The binder covered a surface of an archaeal Roadblock/LC7 domain protein made up of a helical face, rich in alanine and threonine, and the exposed edge of a neighbouring β-sheet. All structures and effects on binding described here were computed from modelled interfaces, not measured.

Target sequence: MPEVKERIELVLDDLRKTGDIEASAVVRRDGLMISSDLPARVESRTVAAMAAALVGTAETTSSELKRGAFQEVVVDSEKGKIVAIGAGKMALLVSLMRPEGNLGFVLLSMERAAKSIESILGEG

Starting binder sequence: SNLVEIPLTVKIRVRDEETGETEILEAEVTLVMNRDTLLVTAASLRDLFEQILRQILGDDYDIDIDVRNDDGDDDPDAEVDDVRFTIRARRR

This is the structural model for those sequences.
Amino acid sequence: MPEVKERIELVLDDLRKTGDIEASAVVRRDGLMISSDLPARVESRTVAAMAAALVGTAETTSSELKRGAFQEVVVDSEKGKIVAIGAGKMALLVSLMRPEGNLGFVLLSMERAAKSIESILGEG
Amino acid sequence: SNLVEIPLTVKIRVRDEETGETEILEAEVTLVMNRDTLLVTAASLRDLFEQILRQILGDDYDIDIDVRNDDGDDDPDAEVDDVRFTIRARRR
């Protein structure tokens, strides 16, 4: 059990404790799960594939439209919001936001966590 | 069948690095998922990506999306497990 995974798990645990985030995961940009804090009702393989696909799509559209750098993707469904951001050049941070959560606070919390994750992954 | 259709609204925020101005790119799409396993197929993911890209980019782009599992199996009906993605868009 590598130290890197445990350190990332602590970052995800802290993220959940902010109160507006129900679940989160760190995923490689090609869809492979690195670390997660997901309840049993959430299928991790689908989360990983969806996160990579959504961000890949976001980066493709921003590049082709020459509209600047992708910041975040928000996916709205009847069950809540999924928010995805980059965590360095190799990884993504994806979160399930509680319905009553504040998107601005969630994004600030996720940006802080993503910087920690980038730093942790860059040490290896 | 066990497949369900899930409507999603996808919003992508982008920022012009020179001006600081932001824009929201938006797509209304449908994900097809197995209601019992909560898994998606490679075909369902490809269709999702294509819906997003076509709505945002319009019809002037050739879009090439490759979704395969880790062993290179390209069966469109296979449920994803360890997938790899390649997305290319090229103006016609």

The binder's first strand paired with the target sheet along Q71 to D76, while its helix and fourth strand lay across the target helices from R45 to L65. Each trial introduced replacements into the binder and was compared with the reference, the best design up to that point.

Trial 1 tested Y61L. Binder Y61, on the third strand, had rested against target E64 and hydrogen-bonded to its backbone. The variant was a far poorer predicted binder. Leucine made no lasting contact, and binder I87 and A89 lost hold of target T60 and E64. The tyrosine's reach and hydroxyl probably secured this end of the interface.

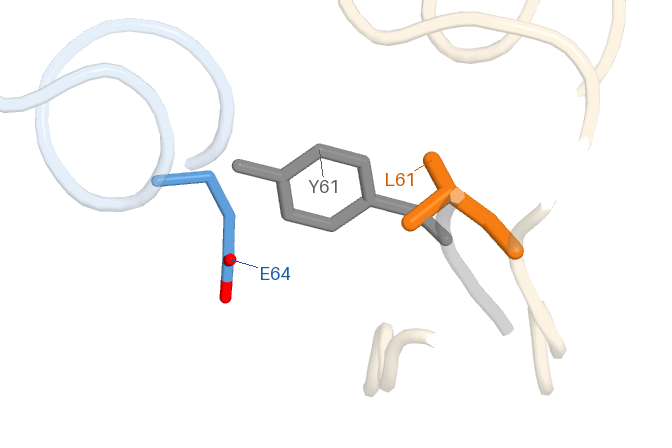
Y61L beside target E64, with the old side chain gray, the new one orange and target residues blue. Throughout, dashed lines are the polar contacts of just the one model drawn; the discussion ignores those that don't recur across predictions.

Trial 2 combined L53Y and I56V in the helix with I87A in the fourth strand. The original residues had touched target T57 and T60, T61, and G56 and T60, respectively. The set was expected to reduce affinity. Y53 extended to target T61 and V56 kept its contact, but A87 only grazed T60, suggesting a less complete cover of the helical face.

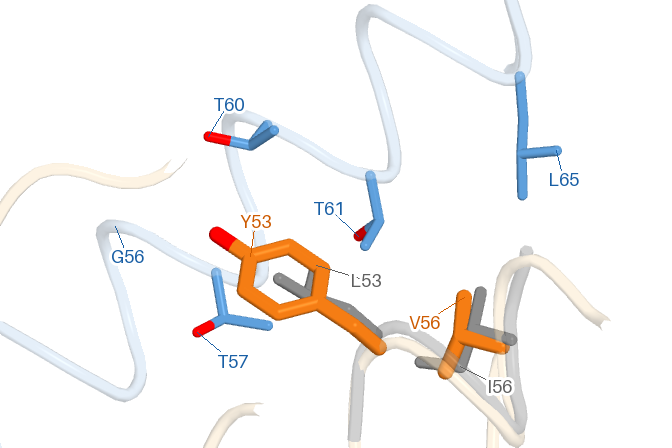
L53Y and I56V with target G56, T57, T60, T61 and L65.

Trial 3 introduced V10A, L25E and L53F. First-strand V10 had lain against target L54 and V75, second-strand L25 against L65, and helical L53 against T57 and T60. Predicted binding was much worse, and no reliable pose emerged. Shrinking one nonpolar contact, charging another or enlarging the third could each have been responsible.

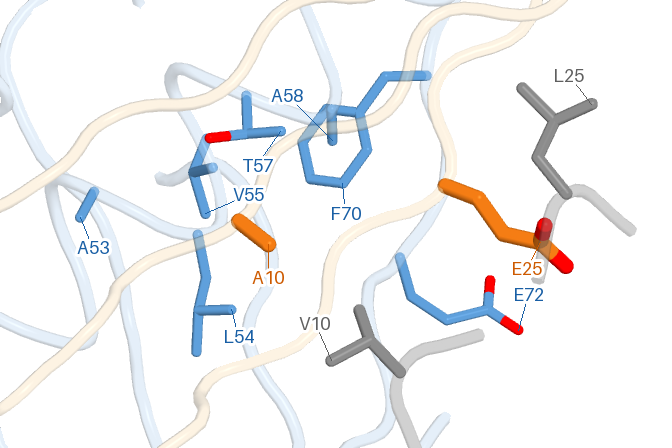
V10A and L25E, laid onto the reference pose, with target residues including L54, A58, F70 and E72.

Trial 4 made L39E, L45V and D82F. Loop residue L39 had contacted target E43 and R45, helical L45 had met A49, and loop residue D82 had brushed L32. The modelled interaction became much weaker. E39 placed a negative charge beside target E43, a plausible source of repulsion, and V45 scarcely reached A49. New contacts from F82 to target L32 and R45 evidently did not compensate.

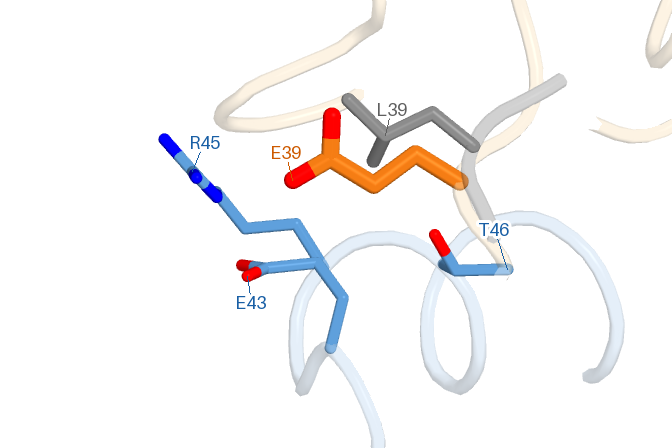
L39E with target E43, R45 and T46.

Trial 5 tested A42L, at a helix position with no stable target contact. The variant was a better predicted binder and became the reference. L42 also stayed clear of the target, but binder V14, V80 and F85 gained contacts with target F70, A49 and G56, while the R15 backbone bond to target A69 and the D81 salt bridge to target R45 disappeared. The effect was presumably indirect, perhaps through packing within the binder.

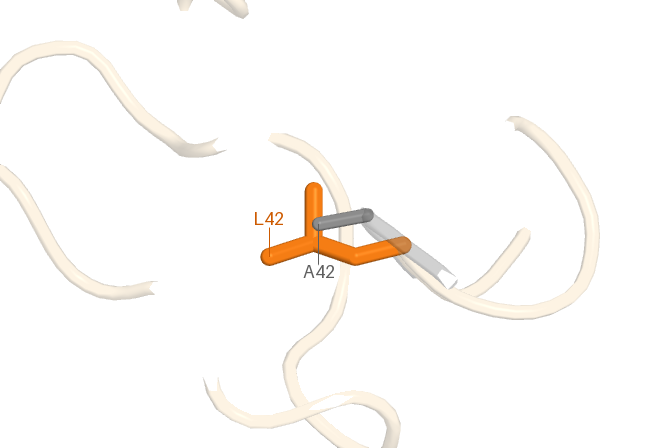
A42L, with no target residue near enough to be drawn.

Trial 6 combined L53V, L57F and D81N. The helical leucines had covered target T57 and T60, and T61 and L65, respectively, and loop residue D81 had leaned on R45. The combination was predicted to be strongly deleterious. V53 retained only target T57, F57 shifted from L65 toward T60 and E64, and N81 nearly left R45. Binder L25 also lost target L65 and Y61 lost its hydrogen bond, so the reshaped helix may have dislodged its neighbours.

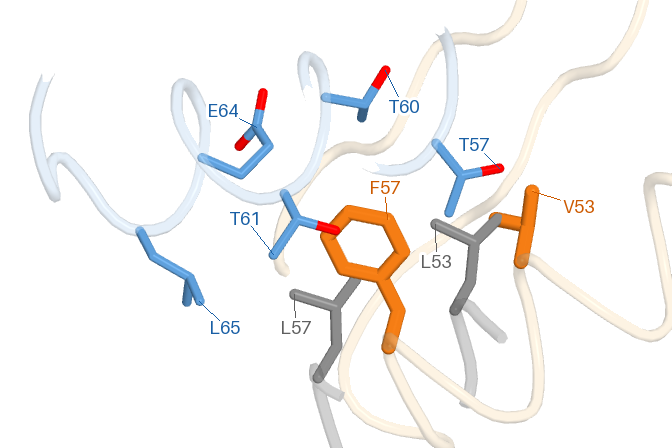
L57F and L53V with target T57, T60, T61, E64 and L65.

Trial 7 tested F49K, where the helical phenylalanine had rested on target A53 and T57. The variant was predicted to bind far worse and could not be placed with confidence. Burying a charge against these small, uncharged residues was the likely cost.

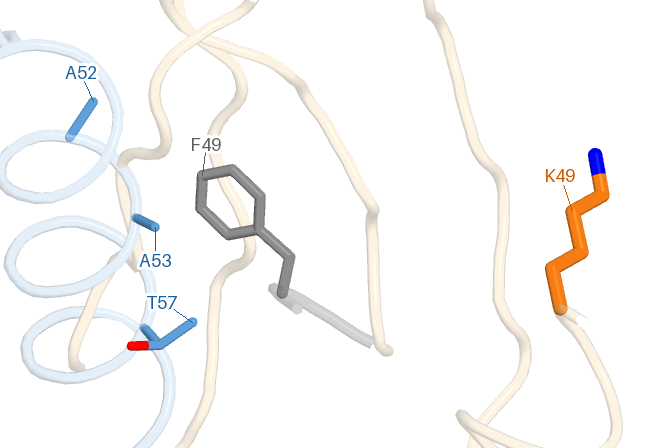
F49K, laid onto the reference pose, with target A52, A53 and T57.

Trial 8 introduced E23D, L45A and I87E. Second-strand E23 had formed a salt bridge with target R67, L45 had touched A49, and I87 had covered G56 and T60. The set was predicted to be neutral and was not retained. D23 preserved the bridge, A45 met target M50, and E87 contacted A53 and hydrogen-bonded to T57. These may have offset the loss of contacts from binder K11 and L31 to target D76 and M50.

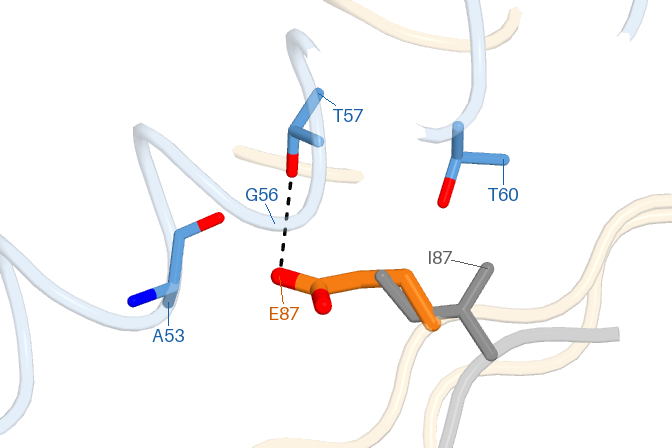
I87E with target A53, G56, T57 and T60.

Trial 9 made E23Y, L31I and D81Y, altering the salt bridge to target R67, a second-strand contact with M50 and the loop contact with R45. The modelled interaction weakened. Both tyrosines lay against their arginines, but Y23 could not pair by charge, I31 hardly reached target M50, and binder K11 lost its bridge to target D76. Any of these losses could have contributed.

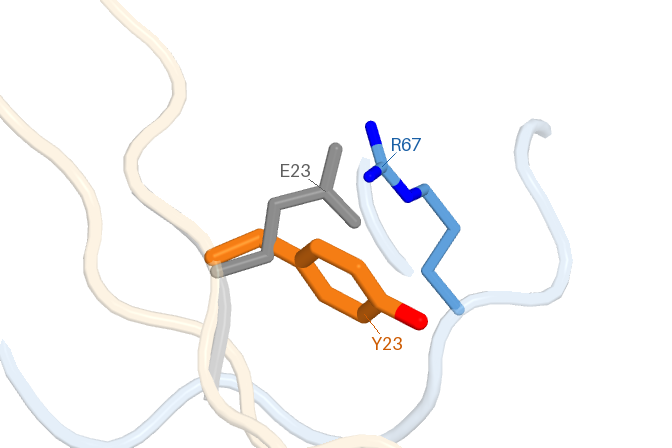
E23Y beside target R67.

Trial 10 combined F49Q with the loop replacements D74T and D82G. F49 had lain on target A53 and T57, whereas neither aspartate had held a steady contact. The set was expected to enhance affinity, and all three were carried forward with A42L. Q49 stayed against target A53 and hydrogen-bonded to its backbone and to T57. T74 remained out of contact, G82 skimmed target G31 and L32, and binder V40 and L45 gained target T46 and M50. An uncharged amide plausibly suited this partly polar spot, although its contribution was not isolated.

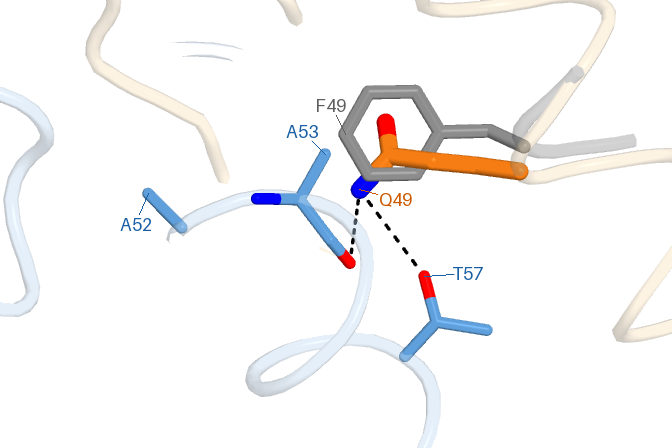
F49Q with target A52, A53 and T57.

Trial 11 tested A43G, at a helix position that had not engaged the target. Predicted binding was essentially unchanged, and the reference stood. Glycine made no contact either, consistent with a position outside the interface.

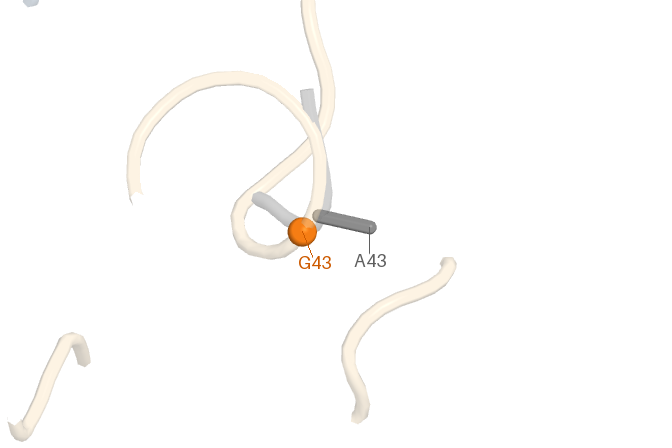
A43G, with no target residue within drawing range.

Trial 12 introduced L38G, D81F and A89V. The loop backbone at L38 had hydrogen-bonded to target T46, D81 had touched R45, and fourth-strand A89 had touched E64. The variant was a comparable predicted binder and was not adopted. All these contacts persisted, with V89 also reaching target T60, suggesting tolerance at these peripheral sites.

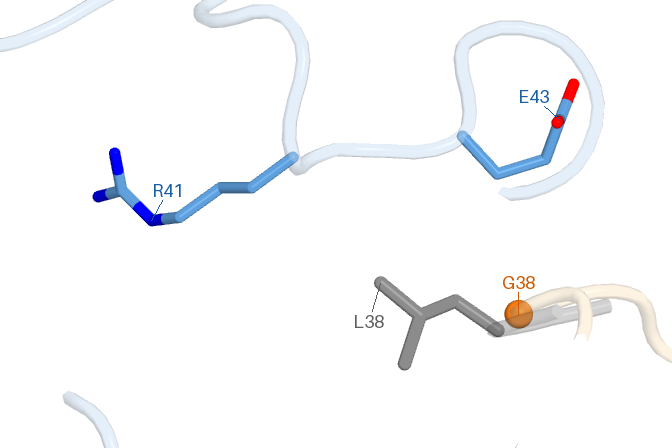
L38G near target R41 and E43.

Trial 13 tested L38N at the same backbone link to target T46. The replacement was predicted to be neutral, leaving the reference in place. Asparagine kept the hydrogen bond, as glycine had, which implied that the side chain mattered little.

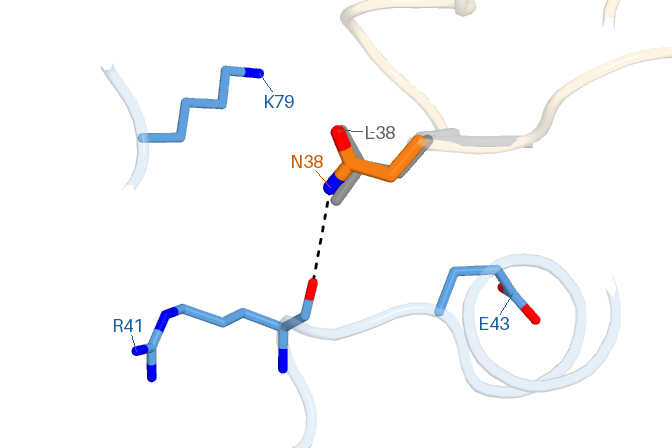
L38N near target R41, E43 and K79.

Trial 14 combined T37H, L57N and V80L. Loop residues T37 and V80 had grazed target E43 and contacted A49, respectively, and L57 had covered T61 and L65. The set was expected to reduce affinity sharply and gave no dependable pose. A polar asparagine facing target L65 was one likely liability, though the larger loop residues could also have interfered.

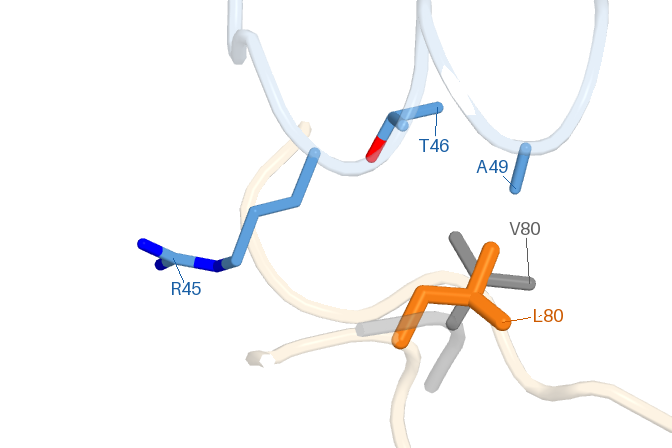
V80L with target R45, T46 and A49.

Trial 15 made K11R, D47N and R84P. First-strand K11 had paired through its backbone with target V74, helical D47 had lacked contacts, and fourth-strand R84 had brushed D30. The variant was predicted to bind worse. R11 kept the pairing and bridged to target D76, but also approached the like-charged target K81. Binder F85 lost target A52, A53 and G56, possibly because the adjacent proline distorted its strand.

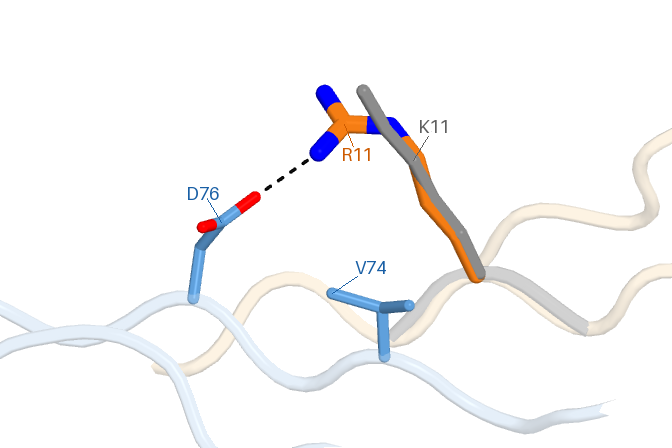
K11R with target V74 and D76.

Trial 16 introduced L38Q, Q49W and I56E. L38 had supplied the backbone bond to target T46, Q49 the hydrogen bonds to A53 and T57, and I56 a contact with T61. The variant was a much poorer predicted binder, with no trustworthy placement. Given the earlier tolerance at position 38, the bulky tryptophan and the new charge in the helix were the more probable causes.

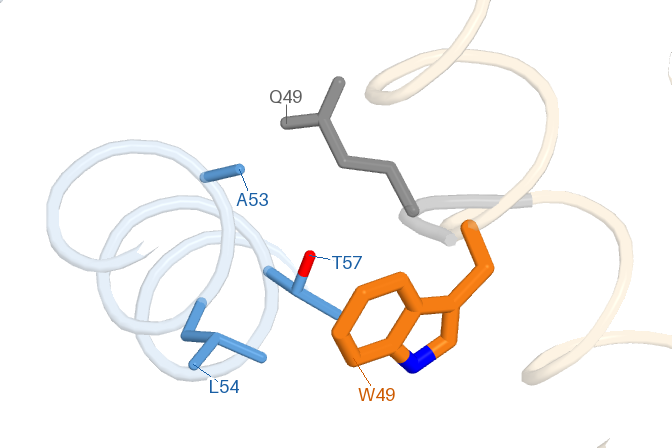
Q49W with target A53, L54 and T57.

Trial 17 combined I52Y, Y61G and D81S. Helical I52 had sat on target T57, Y61 had held E64, and D81 had touched R45. The set was predicted to be highly deleterious, and the binding pose was uncertain. Removing Y61 had already been costly on its own, and a tyrosine at position 52 may have added crowding.

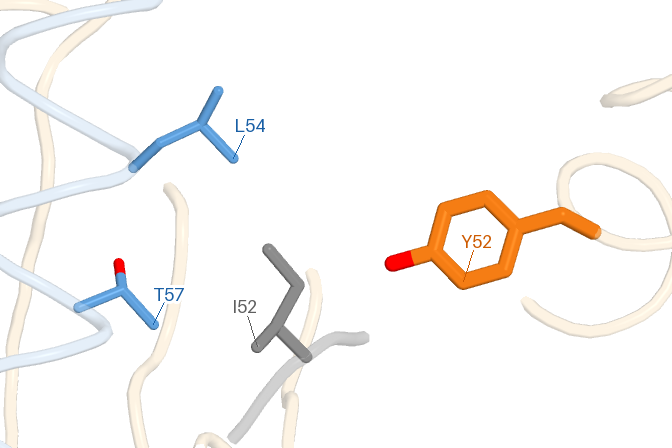
I52Y, laid onto the reference pose, with target L54 and T57.

The best design overall was that of trial 10, carrying A42L, F49Q, D74T and D82G. It had a confidently modelled interface and was predicted to bind far better than the starting design.

Final binder sequence: SNLVEIPLTVKIRVRDEETGETEILEAEVTLVMNRDTLLVTLASLRDLQEQILRQILGDDYDIDIDVRNDDGDTDPDAEVDGVRFTIRARRR

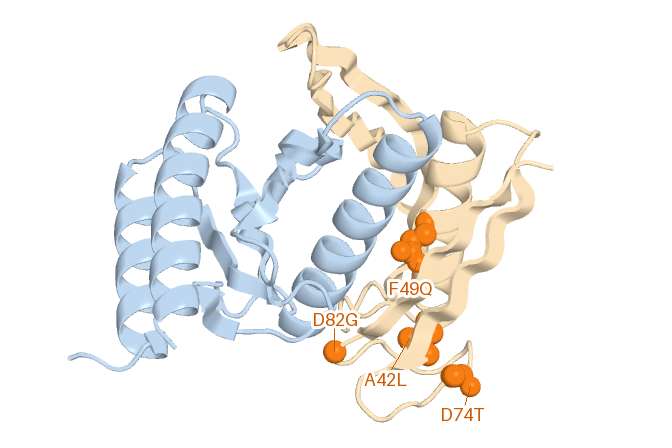
The final complex, with the target pale blue, the binder pale orange and side chains that differ from the start shown as orange spheres.

The predictions favored a binder whose residues 9 to 15 paired with the target's sheet edge, with nonpolar V10, I12 and V14 lying against the target and R13 meeting target E72. Across the target helices, they favored medium-sized aliphatic residues at binder positions 52, 53, 56 and 57, flanked by L25 on target L65, L31 on M50 and F85 on A52, A53 and G56, although this evidence came from combined replacements and modelled contacts. Single replacements supported tyrosine at 61, bonded to target E64, and leucine at 42, outside the contact surface. The preferred design had glutamine at 49, hydrogen-bonding to target A53 and T57, and an acidic residue at 23 facing target R67, while positions 38 and 43 tolerated change. Lysine at 49 and loss of Y61 were the clearest things to avoid. Less certainly, the predictions disfavored added bulk or charge on the binder helix's contact face, an acidic residue beside target E43, and proline next to binder F85.